# Antibody Fv substitutions against an Ssb-like OB fold domain

The target is the single-stranded DNA binding protein Ssb-like OB fold domain-containing protein.

Target sequence: MKISELKPGTGNATIELAEVTAIEEPRDVLTRFGKKTRVANATIKDESGEITLSLWGDDINRIAIGDKIKIENGWVSEFRGSPQISAGKYGKITKVE

Starting Fv, numbered sequentially along each chain: VH: QVQLVQSGAEVKKPGSSVKVSCKASGGNFRNYEFSWVRQAPGQGLEWMGGIILFIRIINYAQKFQGRVTITADESTSTAYMELSSLRSEDTAVYYCARSNVNIEEPPEAVWGKGTTVTVSS VL: QSVLTQPPSVSAAPGQKVTISCSGSSSKLELGEFSWYQQLPGTAPKLLIYDNNKRYSGIPDRFSGSKSGTSATLGITGLQTGDEADYYCGTEDERPDDAEVFGGGTKLTVL

Folding the sequences together gives this model.
Amino acid sequence: MKISELKPGTGNATIELAEVTAIEEPRDVLTRFGKKTRVANATIKDESGEITLSLWGDDINRIAIGDKIKIENGWVSEFRGSPQISAGKYGKITKVE
Amino acid sequence: QVQLVQSGAEVKKPGSSVKVSCKASGGNFRNYEFSWVRQAPGQGLEWMGGIILFIRIINYAQKFQGRVTITADESTSTAYMELSSLRSEDTAVYYCARSNVNIEEPPEAVWGKGTTVTVSS
Amino acid sequence: QSVLTQPPSVSAAPGQKVTISCSGSSSKLELGEFSWYQQLPGTAPKLLIYDNNKRYSGIPDRFSGSKSGTSATLGITGLQTGDEADYYCGTEDERPDDAEVFGGGTKLTVL
């Protein structure tokens, strides 16, 4: 799918190719299940637009600005009218090349 | 003392929408996750979604995706849940719950008293 | 998606011990963290146990939690009539990571 086609509520979302253009500083968070983890909000783009990608845990260490990535089994939500996508621990973010 | 004060009971017709509010006292509003959980009469708990302002994330349960909208107003320390296209099976008590996301604090879990929503013709 | 199975009801006499099981259907729950909630009649749920076995603030130590593989157990000793309630386990849903899935609940009767 292209970024512009992603709507809030899209399950099993796939992005074949996008570029990471920005990554915010990671933040440490406590989940309501008692787990400590990290999250960083990134911006990714393709020829159709941009979307926020939430990076969790070890993905933060693997993904850098300028990387080309593929996303499998993502889900799309929104924050204050802006779509966002996450793969979480059950989806997959893969570097392309 | 942290308290979550929810809006009052509502009676709605099928096809309408309801917006439930959850006003929080105490703490920095942005440093919490606010979740919405419902319970139909005689049934169990069902997670609907949540918002974490600190990291700007909203998640919805897949069952409610497209019908539920969760928002927050920092200026009034109030979280909102709006459920559209109501049906009789949406008759339930709707709870808000708050947990801290700050790893430097002990876990916190606070629940509102619930808002009864009745959907009938 | 994960399913958490609890017995529909359990009962025991005052002063006795009871356990409530919560069986997970997904192998990914081997890494999951379980919570337990008490819902007294006519009230909101409250957190008893988080992170598998940690008591929430103010919860007496006669409440305990444990995990084995993909299953969790709530233990209650020294049963009191005030413990009569519905008990729910909860854990992280597989998708999205932040979601919660609840067990169907267990009604505890103290006779």

All structures and binding outcomes here were predicted by computation, and none was measured.

## 1. VH I55F and VL Y50G

VH Ile55 in CDR-H2 packed against target Arg27, Val29, Val39 and Trp56, and its backbone hydrogen-bonded to target Asn41. Framework residue VL Tyr50 rested on target Gly34.

The pair gave a predicted loss against the starting design, which remained the baseline. VH Phe55 lost the Arg27 and Asn41 contacts, while VL Gly50 only grazed target Phe33. New polar contacts from VL Glu33 and VL Tyr56 evidently did not compensate, though either substitution could have been responsible.

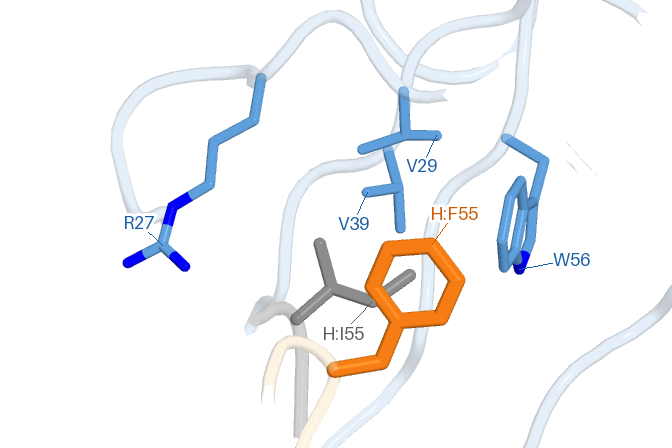
VH I55F with target Arg27, Val29, Val39 and Trp56, showing the old side chain in gray, the new in orange and the target in blue. Each close-up shows one of several predicted models, with close polar atoms joined by dashes; the discussion ignores those that don't recur across predictions.

## 2. VL E94V and VL D98E

In CDR-L3, VL Glu94 lay against target Tyr90, and VL Asp98 held target Arg32 through a salt bridge and a backbone hydrogen bond.

The predicted effect was negative. VL Val94 contacted target Thr31 and Trp56 instead, and VL Glu98 found no stable partner despite keeping the charge. The loop may have been repositioned, but neither substitution can be singled out.

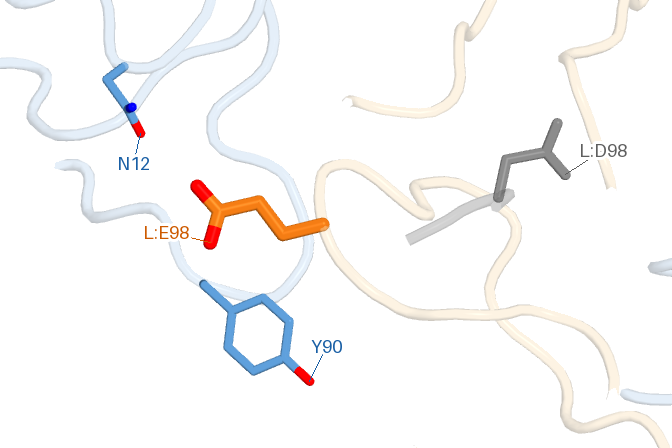
VL D98E with target Asn12 and Tyr90, the old binder overlaid on the new pose.

## 3. VL D93R

VL Asp93 in CDR-L3 only brushed target Tyr90.

Arginine here brought a large predicted loss, and the complex could not be modelled reliably. So slight a contact does not explain that. The charge reversal may have disturbed an acidic loop that faced basic target residues.

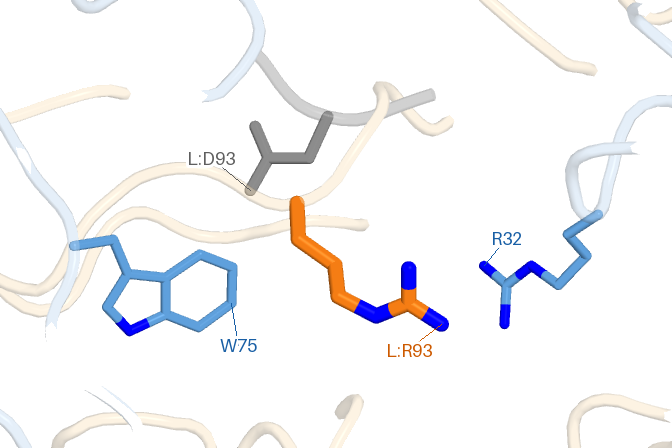
VL D93R with target Arg32 and Trp75.

## 4. VH I58Y and VL D51M

VH Ile58 in CDR-H2 packed on target Phe79, with a backbone hydrogen bond to target Ser77. VL Asp51 in CDR-L2 skimmed target Phe33 and Gly34.

The predicted effect was strongly negative, leaving no trustworthy pose. Both replacements were larger, so crowding at either site was possible.

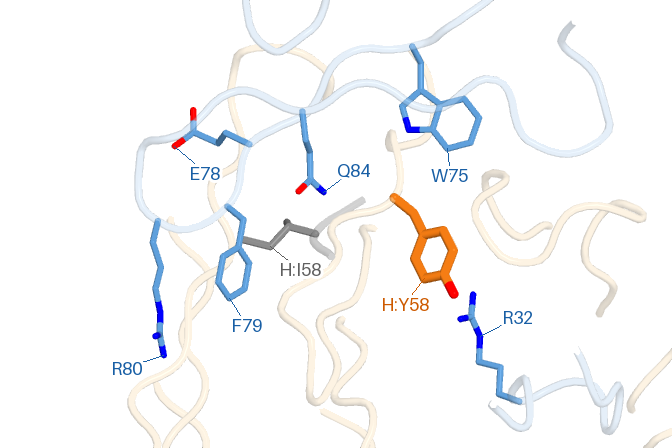
VH I58Y overlaid on the baseline pose, with target residues including Trp75, Glu78, Phe79 and Arg80.

## 5. VH V101I

VH Val101 in CDR-H3 formed a backbone-to-backbone hydrogen bond with target Leu30.

Predicted binding was essentially unchanged, and the baseline stood. VH Ile101 kept the bond and added packing on target Val29, but VH Phe54 lost that same residue and VH Ile55 lost target Trp56. The differences may have cancelled.

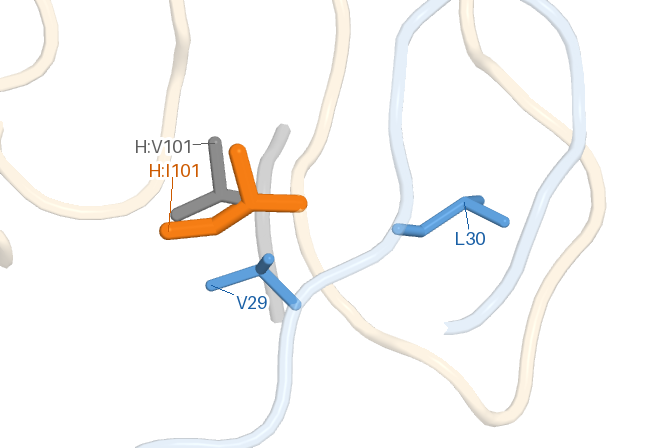
VH V101I with target Val29 and Leu30.

## 6. VL E92Y

VL Glu92 in CDR-L3 packed on target Phe33 and formed a salt bridge with target Lys89.

This mutant suffered a large predicted loss and had no dependable pose. Tyrosine cannot supply the negative charge, which probably mattered beside the lysine, and its ring may also have fitted poorly.

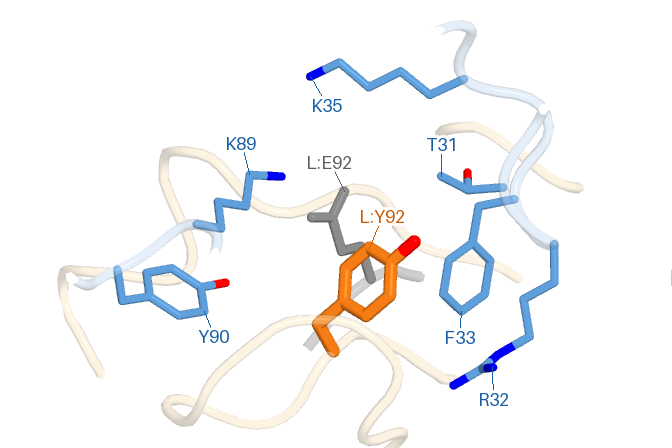
VL E92Y with target residues including Arg32, Phe33, Lys35 and Lys89.

## 7. VL E33N

VL Glu33 in CDR-L1 both packed against target Lys35 and formed a salt bridge with it.

The result was a predicted loss. VL Asn33 still touched the lysine, but the shorter, neutral side chain made no salt bridge, suggesting that the charge pairing counted.

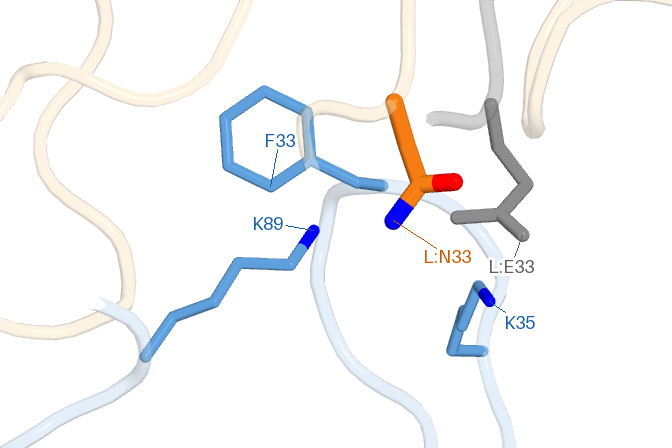
VL E33N with target Phe33, Lys35 and Lys89.

## 8. VH I55Y

This mutant changed only VH Ile55, which sat among target Arg27, Val29, Val39 and Trp56 and bonded to Asn41 through its backbone.

The predicted effect was strongly negative, with no reliable pose. Taken with mutant 1, this suggested that the largely hydrophobic patch suited a branched aliphatic side chain better than a ring. Burying a hydroxyl may have added to the cost.

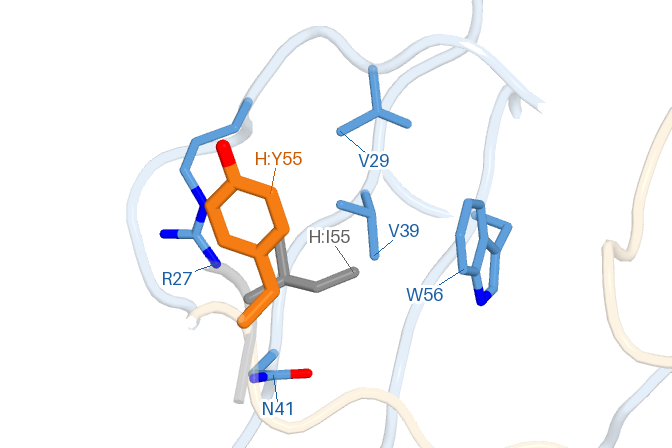
VH I55Y with target Arg27, Val29, Val39, Asn41 and Trp56.

## 9. VL D51W

VL Asp51, in marginal contact with target Phe33 and Gly34, was this time replaced alone.

A large predicted loss followed, and no convincing pose emerged. A lightly touching residue evidently need not be free to vary. As may have happened in mutant 4, the site perhaps lacked room or needed its charge.

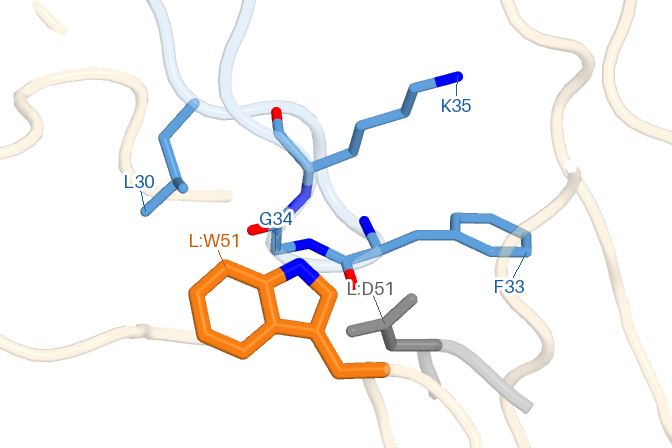
VL D51W with target Leu30, Phe33, Gly34 and Lys35.

## 10. VH P107L

VH Pro107 in CDR-H3 packed on target Leu30.

Leucine produced a predicted gain, and this mutant became the baseline. VH Leu107 kept Leu30 and also reached target Arg32, although VH Phe54 lost target Val29. The longer hydrophobic side chain probably covered more of this stretch, and removing proline may have relaxed the loop.

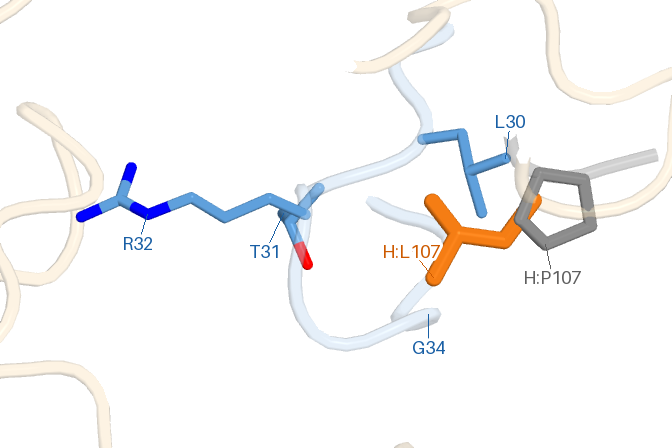
VH P107L with target Leu30, Thr31, Arg32 and Gly34.

## 11. VH L53W and VL K28E

VH Leu53 in CDR-H2 packed on target Phe79. VL Lys28 in CDR-L1 lay against target Tyr90 and hydrogen-bonded to the backbone of target Lys89.

The predicted effect was neutral, so neither was kept. VH Trp53 added target Arg80, and VL Arg95 gained hydrogen bonds to target Asn73. VL Glu28 retained Tyr90 but lost its hydrogen bond, which may have offset the additions.

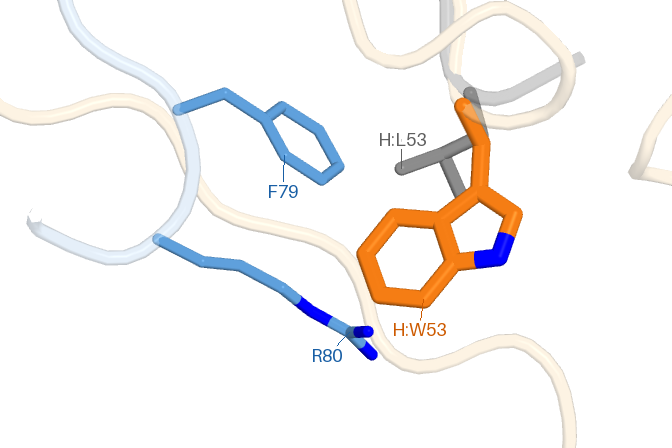
VH L53W with target Phe79 and Arg80.

## 12. VH I57M and VH V101I

VH Ile57 in CDR-H2 packed on target Trp56. In this baseline, VH Val101 touched target Val29 as well as bonding to the Leu30 backbone.

Together they gave a predicted gain, and both were carried forward. Their contact partners stayed the same, leaving the improvement unexplained, though flexible methionine may have fitted the tryptophan ring better. VH V101I had been neutral alone, but that was before VH P107L, so the credit could not be assigned firmly.

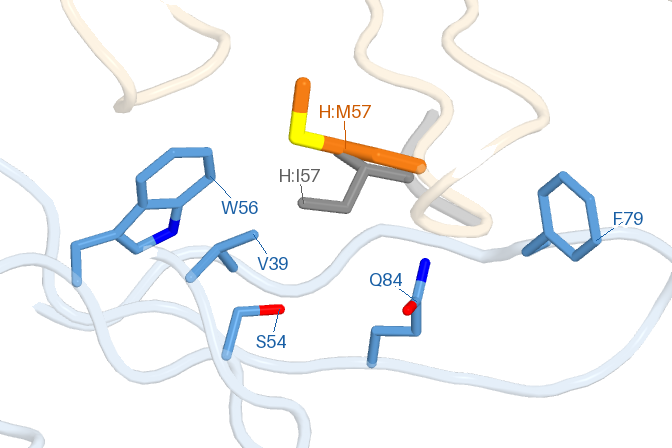
VH I57M with target Val39, Ser54, Trp56, Phe79 and Gln84.

## 13. VH S35Q and VL D51K

VH Ser35 in CDR-H1 was just in reach of target Arg32. VL Asp51 now shared a backbone-to-backbone hydrogen bond with target Phe33.

The outcome was a large predicted loss, without a credible pose. Like the other replacements at VL 51, lysine was larger and removed the negative charge. That may have been enough, though VH Gln35 could also have contributed.

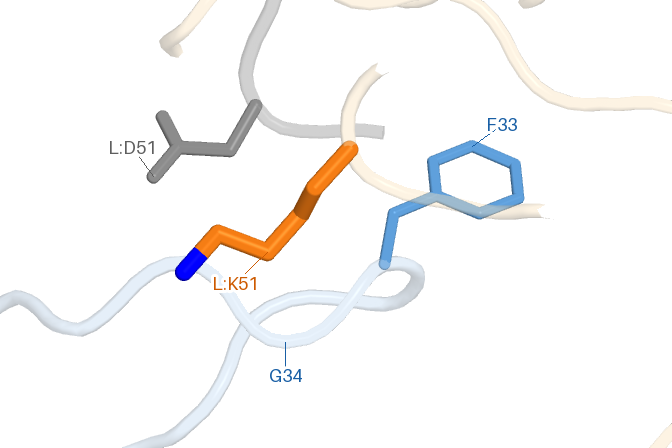
VL D51K with target Phe33 and Gly34.

## 14. VH F54L

VH Phe54 in CDR-H2 packed on target Arg27 and hydrogen-bonded to it through the backbone.

The predicted effect was positive, making this the new baseline. VH Leu54 kept the packing but not the bond. Elsewhere, VL Asp97 gained a hydrogen bond to target Trp56, and VH Arg56 no longer sat close to the like-charged target Arg27. The smaller side chain may have let the interface settle more comfortably.

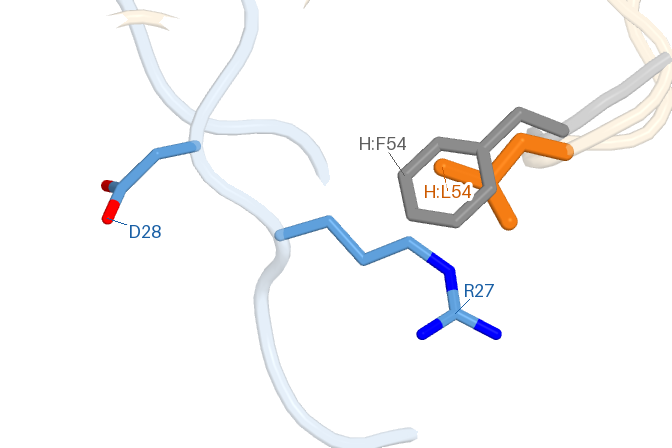
VH F54L with target Arg27 and Asp28.

## 15. VL E94N

VL Glu94 still packed on target Tyr90.

Changing it alone gave a predicted loss. VL Asn94 touched the same residue, so the contacts offered no explanation. Both this substitution and the valine in mutant 2 removed length and negative charge, either of which might matter near target Lys89.

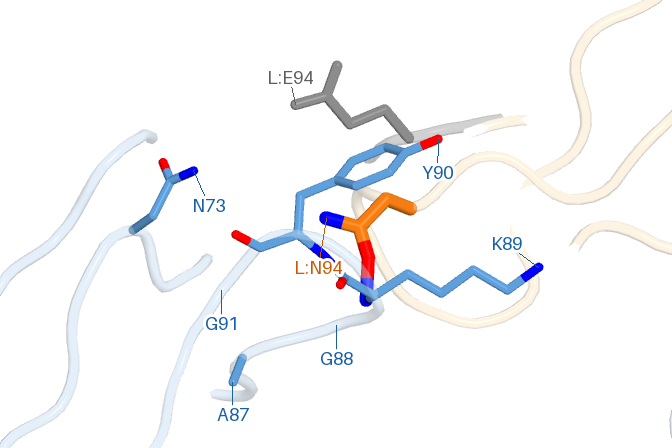
VL E94N with target residues including Asn73, Lys89 and Tyr90.

## 16. VL G32R and VL E92Q

VL Gly32 in CDR-L1 grazed target Lys89. VL Glu92 packed on target Phe33 and Lys89, forming a salt bridge with the latter.

The predicted effect was strongly negative. VL Arg32 made no lasting contact, and VL Gln92 kept only Phe33. VH Gln62 and VL Arg95 also lost target Trp75, and VL Asp97 lost its bond to target Trp56. Removing an acid while adding a base near Lys89 was a plausible joint cause, consistent with mutant 6.

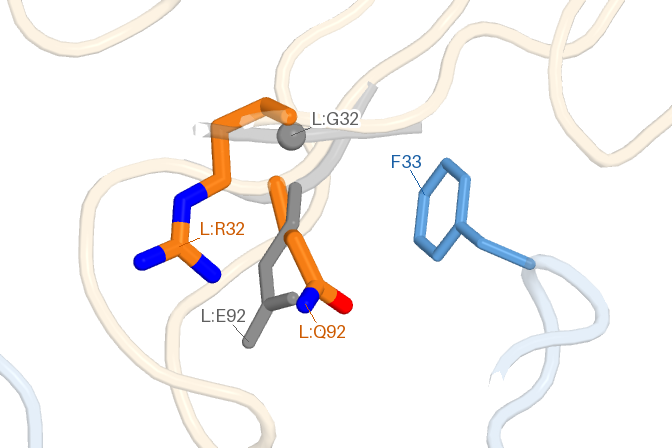
VL E92Q and VL G32R with target Phe33, the old binder overlaid on the new pose.

## 17. VL R95L

VL Arg95 in CDR-L3 packed on target Trp75.

There was no appreciable predicted gain or loss, and the arginine stayed. VL Leu95 packed on the same ring, suggesting that nonpolar contact mattered more here than charge.

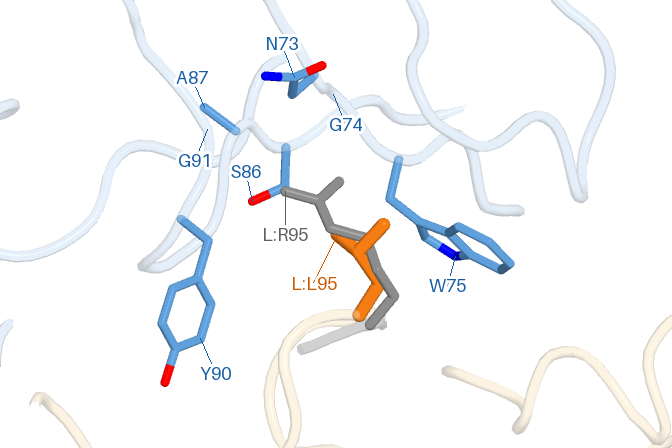
VL R95L with target residues including Asn73, Trp75 and Tyr90.

## What the predictions favor

The best design was mutant 14, carrying VH F54L, I57M, V101I and P107L with VL unchanged. It showed a large predicted gain over the start and a confidently modelled interface.

Final sequence: VH: QVQLVQSGAEVKKPGSSVKVSCKASGGNFRNYEFSWVRQAPGQGLEWMGGIILLIRMINYAQKFQGRVTITADESTSTAYMELSSLRSEDTAVYYCARSNINIEEPLEAVWGKGTTVTVSS VL: QSVLTQPPSVSAAPGQKVTISCSGSSSKLELGEFSWYQQLPGTAPKLLIYDNNKRYSGIPDRFSGSKSGTSATLGITGLQTGDEADYYCGTEDERPDDAEVFGGGTKLTVL

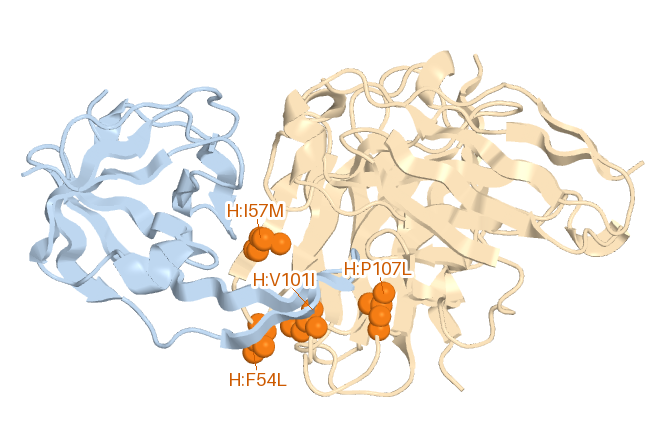
The final complex, with the target pale blue, the binder pale orange and side chains differing from the start as orange spheres.

On VH, the predictions favored hydrophobic, non-aromatic side chains. In CDR-H2, that meant Leu54 against target Arg27, Ile55 against target Val39 and Trp56, and Met57 against target Trp56. In CDR-H3, Ile101 and Leu107 covered target Val29 and Leu30, alongside the untested VH Ile103.

Around the target's basic residues, they favored acids: VL Glu33 for Lys35 and Lys89, and VL Glu92 for Lys89. Target Arg32 paired with VH Glu33, VL Asp98 and VL Glu100, although none was tested alone. Target Trp75 accepted either arginine or leucine at VL 95.

The substitutions to avoid, by these predictions, were aromatic rings at VH 55, larger non-acidic residues at VL 51, and removal of the acids at VL 33, 92, 93 and 94, even where direct contact looked slight.